# Substitutions in a nanobody against a Nocardia DUF4254 protein

The starting design is a 125-residue nanobody with no reliably predicted way of sitting on its target, a DUF4254 domain-containing protein from Nocardia.

Target sequence: MSWADFHARTDILHTVLDRVARSRLPLNPADPTLFEGLPELERLFGGVDGVLLALRARWQNHLDVKLEHALAQGKSVPQVVHELTAEQPALRAILDAFDTDRLYYRRPRARALAG

Starting design: EVQLQASGGGFVQPGGSLRLSCAASGYTASLQYVGWFRQAPGKEREFVSAIEWYGDGYTYYADSVKGRFTISRDNSKNTVYLQMNSLRAEDTATYYCAPLDDERPYDIESLYKYWGQGTQVTVSS

Here is the predicted structure of the unmutated complex.
């Protein structure tokens, strides 16, 4: 994938999370508008499931970073999750609405490189 | 905070090879991508290659290096490698590595705090 593809992936993730942030909660996972009008989504992510898996990976990475500091700060795991939810509400909301555990355990191992 | 240190540059003849290393230390769990960039004298810094630090390890290449350069990672050593083959005079530059983040669109200038010393690659006969 190219540098332009890196930015295009970033733009898709930002667009989806912005749409979530503007949506009424709880999200309706049957609502098609969250992912509409993104023609590069299929090429760059392999479909909506690929976008959701990328967002799940982002959440887990942020959580791992916060947990690395949790002992030094005297925080419990639930407290850390609560803080991350407050910092990243759109990310938590989309992951709550979609069953990403099922996608994670069925995910493809590798994707073909574009370009 | 994560720190990245580039190394492995040197002098090489056209057609030769070098392998650069980018050693990560500190909070390496915070890494999402590691990117290679380069700057030749009198030119702007440009993207060379990037790799996803976690997950499936997606790789990205500038068109000018595709097929000649290979990026790879060894998370057990907290290191990213750039294997540079079929080197040309136009590959002469200082090479830098920096973390990349897909949560905000960045231009290359926003990465200035990671530009450190870099490592010099000189391709000359």

All structures and binding effects here are computed rather than measured. Numbering runs sequentially along each chain, not by an antibody convention. Each round makes one substitution in the working design, the best design so far.

## Round 1: Y33->K

Binder Y33, in CDR1, has no contacts that can be assigned. With lysine there, the predicted interaction suffers, so tyrosine stays. The pose remains uncertain and offers no explanation.

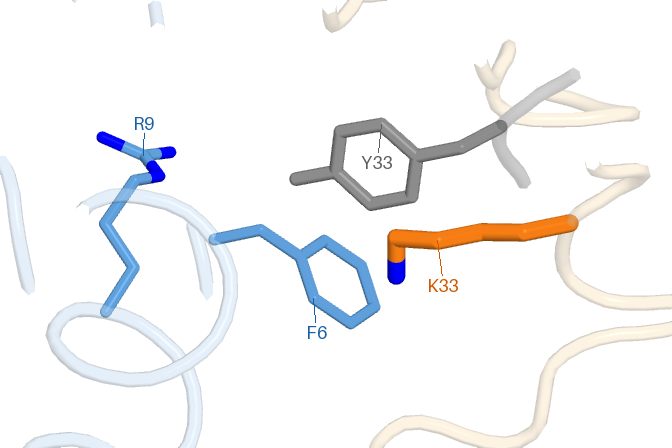
Y33->K near target F6 and R9, with the old side chain gray, the new one orange and target residues blue. In every panel, a dashed line is a polar contact in that particular model; the text follows the consensus of the predictions, so the two can differ.

## Round 2: Y58->M

Binder Y58, in CDR2, likewise has no dependable contacts. Against the working design, methionine likely wins on binding, and it is carried forward. A pose now emerges, with binder M58 resting against target M1 and R9. A flexible chain may fit here more easily than a rigid ring.

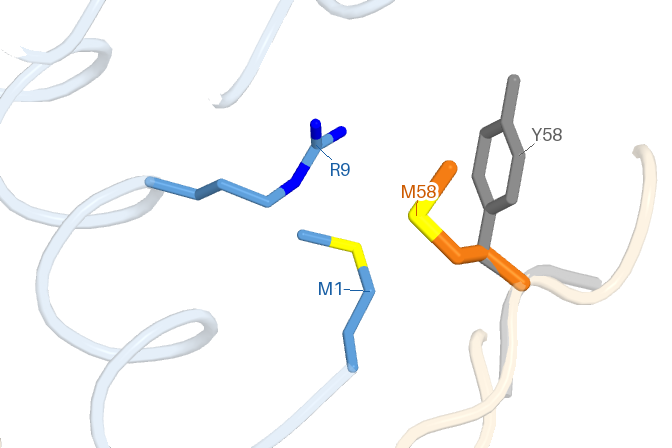
Y58->M near target M1 and R9, with the old binder laid onto the new pose.

## Round 3: M58->R

Arginine replaces the methionine lying against target M1 and R9. Binding is presumably maintained, and the working design keeps M58. Arginine reaches the same partners, although it brings positive charge close to target R9. The pose shifts, and binder Y54 leaves target N61. Arginine's long hydrocarbon stem may stand in for methionine.

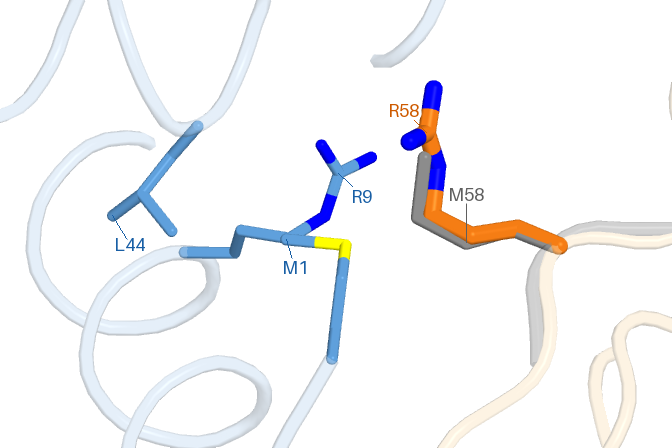
M58->R near target M1, R9 and L44, with the old binder laid onto the new pose.

## Round 4: G55->L

Binder G55, in CDR2, makes no lasting target contact. Leucine here is predicted to favor binding and joins the working design. It settles against target A57, probably supplying nonpolar contact that glycine cannot. The pose also shifts: binder Y27 meets target D64 and hydrogen-bonds to its backbone, while binder Q32 takes over from Y54 against target N61.

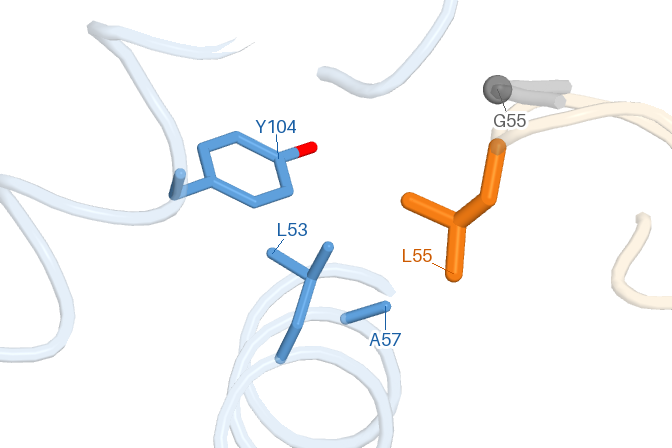
G55->L near target L53, A57 and Y104, with the old binder laid onto the new pose.

## Round 5: R104->D

Binder R104, in CDR3, only grazes target T10. The modelled affinity with aspartate exceeds that of the working design, so it is adopted. Binder D104 has no stable partner, though binder A29 now meets target D64. Direct contacts do not explain the gain; the charge reversal may suit the loop's surroundings.

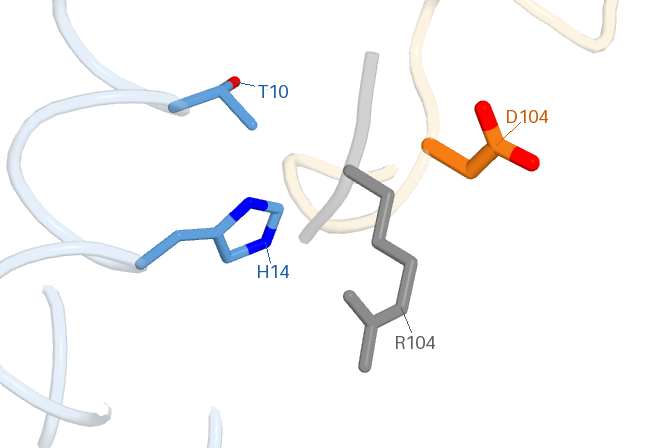
R104->D near target T10 and H14.

## Round 6: E103->D

Binder E103, in CDR3, lies against target R58 and H62, hydrogen-bonds to that histidine, and has a backbone hydrogen bond to target H14. With aspartate, the computed interaction suffers greatly, and E103 stays.

Aspartate keeps those bonds and forms a salt bridge with target R58, but the packing disappears. Binder D102 trades its backbone bond to target T10 for one to H14, and binder P105 and Y54 leave target H7 and A57, respectively. Glutamate's extra length probably helps seat the loop in a way that charge alone cannot.

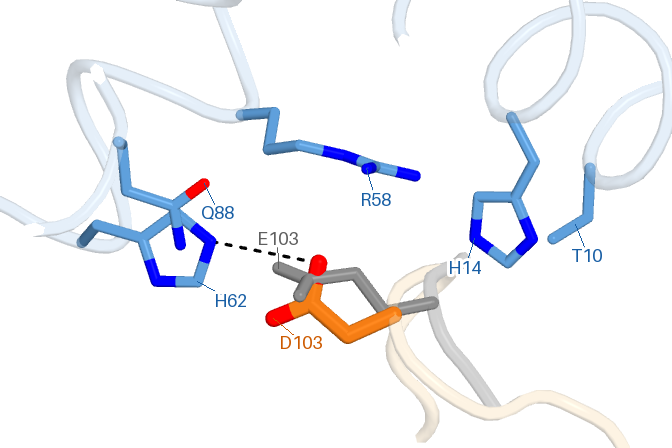
E103->D near target H14, R58 and H62.

## Round 7: S30->Y

Binder S30, in CDR1, makes a backbone hydrogen bond to target N61. Tyrosine likely loses on binding and is set aside. The bond survives and the ring reaches target V65, but binder Y54 loses target A57 and binder M58 loses target R9. Accommodating bulk in CDR1 may unsettle CDR2.

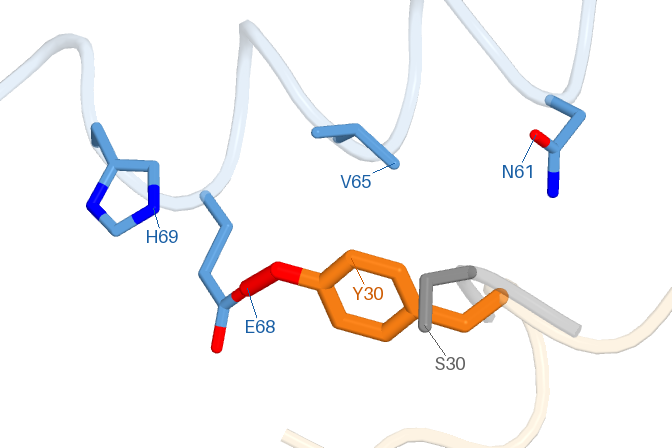
S30->Y near target N61, V65, E68 and H69.

## Round 8: Y106->H

Binder Y106, in CDR3, leans on target H7. With histidine in its place, binding is presumably much reduced, so tyrosine stays. The smaller, more polar ring only brushes target H7, and binder A29 and Y54 lose target D64 and A57, respectively. Tyrosine's broad ring may steady the wider interface.

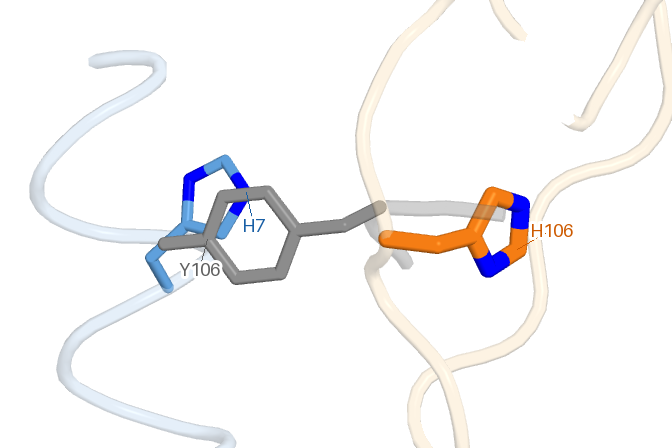
Y106->H beside target H7.

## Round 9: Y54->R

Binder Y54, in CDR2, rests on target A57. Arginine is predicted to favor binding and is carried forward. It stretches along target A57, Q60 and N61 and forms a salt bridge with target D64, although binder M58 loses target R9. A long chain with a positive tip seems well matched to this helix and its acidic residue.

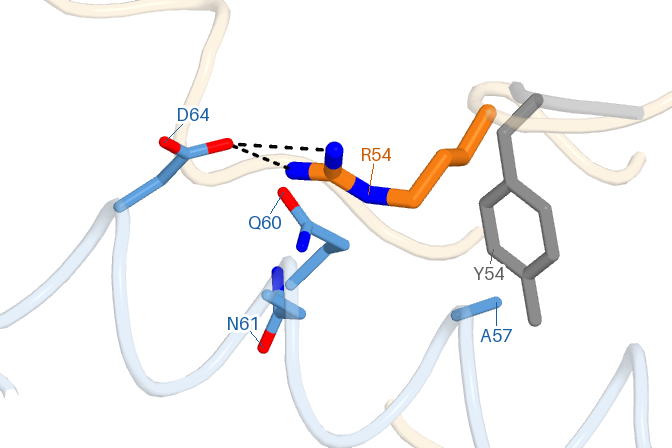
Y54->R near target A57, Q60, N61 and D64.

## Round 10: M58->R

This substitution recurs with binder M58 now touching only target M1. Its expected affinity roughly equals that of the working design, so methionine remains. Arginine contacts both target M1 and R9, but repulsion from the latter may cancel the added packing.

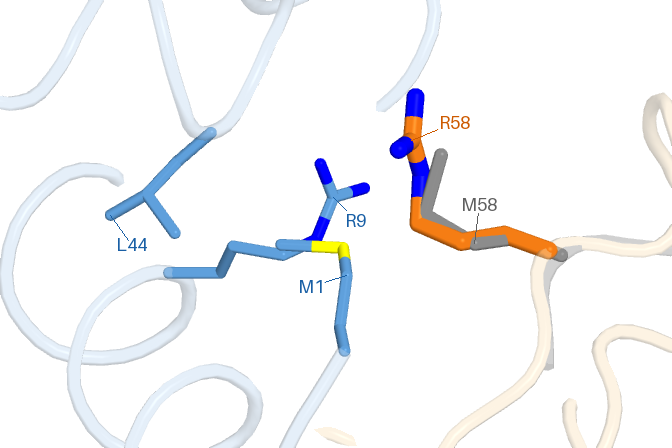
M58->R near target M1, R9 and L44.

## Round 11: L55->G

Binder L55 now sits against target A57 and Y104. On returning it to glycine, the predicted interaction suffers badly, and leucine is retained. Glycine holds no steady contact, and neighboring binder R54 comes away from target Q60 and N61. Leucine may both cover a nonpolar patch and brace the arginine.

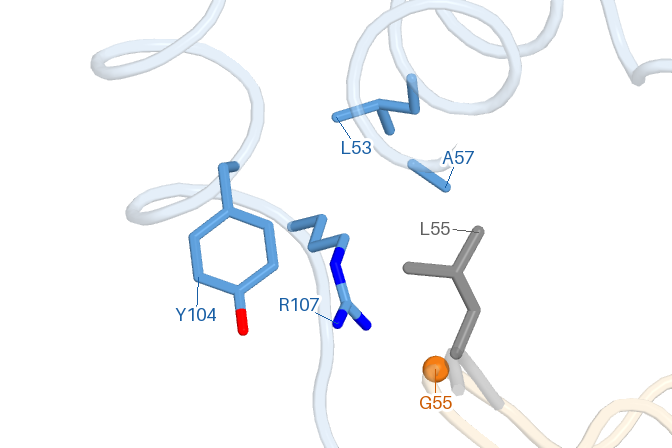
L55->G near target L53, A57, Y104 and R107.

## Round 12: D56->W

Binder D56, in CDR2, forms a salt bridge with target R107 and lies against target R109. Tryptophan likely loses on binding by a wide margin and is dropped. It touches target L53, R107 and P108, but the salt bridge is gone, and binder R54 loses target Q60 and N61. Nonpolar bulk appears a poor exchange for negative charge beside these arginines.

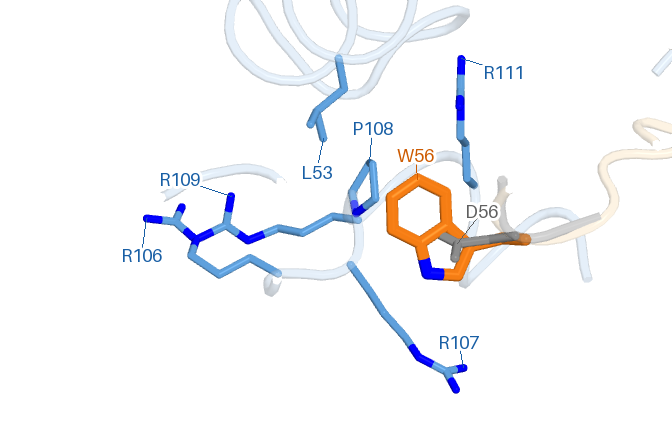
D56->W near target L53, R107, P108 and R109.

## Round 13: D102->N

Binder D102, in CDR3, has backbone hydrogen bonds to target T10 and R58, plus a salt bridge with that arginine. With asparagine, binding is presumably maintained, and the working design is unchanged. The backbone bonds persist, a hydrogen bond replaces the salt bridge, and asparagine meets target F6. Binder Q32 also gains a hydrogen bond to target N61. These contacts may offset the lost charge.

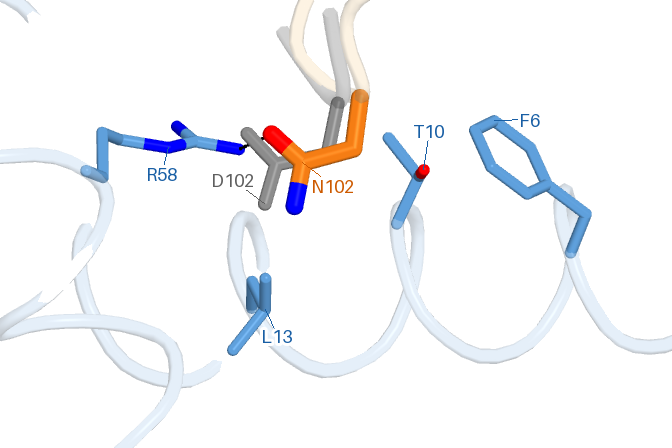
D102->N near target F6, T10, L13 and R58.

## Round 14: S30->A

Alanine removes the hydroxyl from binder S30, whose backbone bonds to target N61. The computed influence on binding is neutral, so serine stays. The bond is preserved, suggesting that a small side chain suffices with or without the hydroxyl.

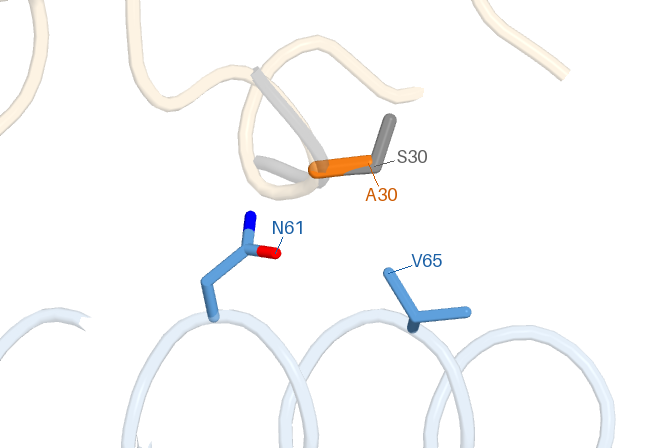
S30->A near target N61 and V65.

## Round 15: Y106->K

Lysine replaces the binder ring resting on target H7. Its predicted affinity trails far behind that of the working design, which keeps Y106. Lysine merely skims target W3 and H7. Binder Y27 moves from target D64 to H69, and binder E1 loses its backbone bond to target E68. A flexible, charged chain apparently cannot reproduce the ring's flat contact.

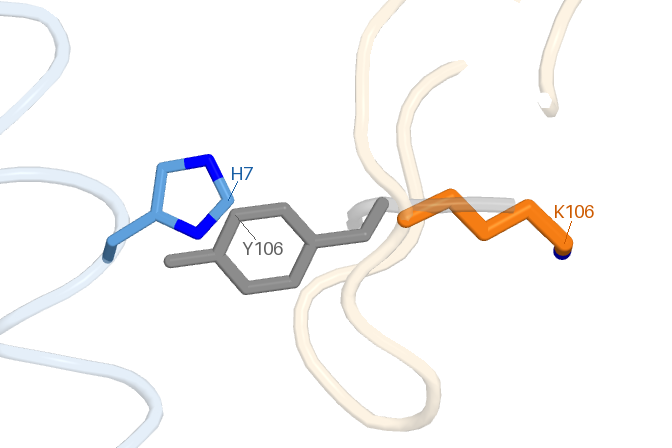
Y106->K beside target H7.

## Round 16: L55->N

Binder L55, against target A57 and Y104, becomes a polar residue of similar size. The modelled interaction suffers, and leucine stays. Asparagine hardly reaches target A57, and binder R54 loses target N61. Together with the glycine result, this suggests that both bulk and nonpolar character matter.

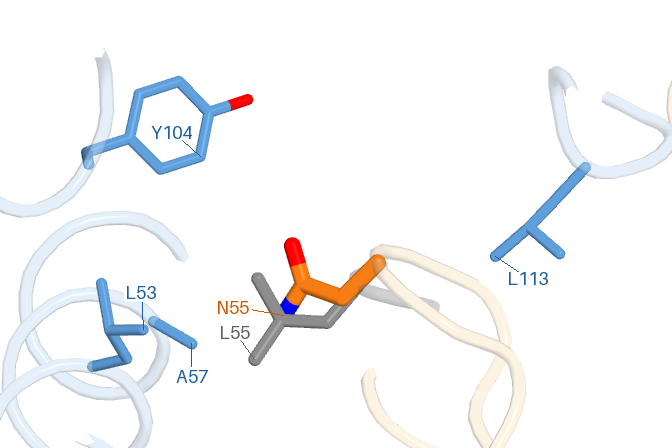
L55->N near target L53, A57, Y104 and L113.

## Round 17: Y106->A

Alanine removes the ring that binder Y106 places on target H7. It likely loses on binding and is not adopted. Only a faint contact with that histidine remains, again pointing to ring packing. The penalty is milder than with histidine or lysine, perhaps because alanine introduces no polar group to accommodate.

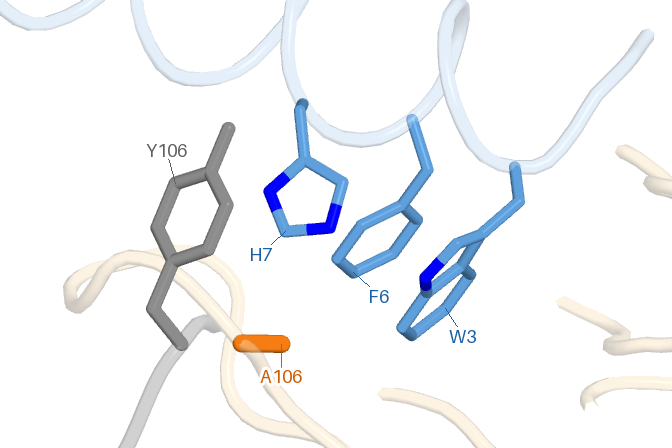
Y106->A near target W3, F6 and H7.

## The resulting design

The best design overall carries Y54->R, G55->L, Y58->M and R104->D. It has a confidently modelled interface and is predicted to bind far better than the start.

Final sequence: EVQLQASGGGFVQPGGSLRLSCAASGYTASLQYVGWFRQAPGKEREFVSAIEWRLDGMTYYADSVKGRFTISRDNSKNTVYLQMNSLRAEDTATYYCAPLDDEDPYDIESLYKYWGQGTQVTVSS

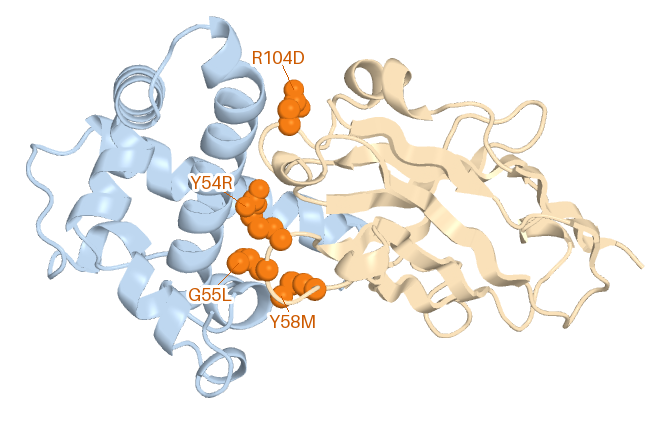
The whole final complex, with the target pale blue, the binder pale orange and side chains that differ from the start as orange spheres.

## What this target wants from a binder

In CDR2, the predictions favor a long, positive side chain at 54 reaching target D64, a nonpolar one at 55 covering target A57 and Y104, and an acidic one at 56 pairing with target R107. Binder position 58 suits a flexible chain beside target M1.

In CDR3, they favor glutamate at 103 against target R58 and H62, aspartate over arginine at binder position 104, and tyrosine at 106 on target H7. Binder positions 30 and 102 make backbone bonds and tolerate conservative changes. Framework residues F47, Y60 and Y61 also contact the target's N-terminal region, though their preferences are untested.

The predictions argue against a bulky ring at binder position 30, lysine at 33, a shorter acid at 103, glycine or asparagine at 55, tryptophan at 56, and giving up tyrosine at 106. They favor judging a new contact together with whatever it displaces elsewhere in the interface.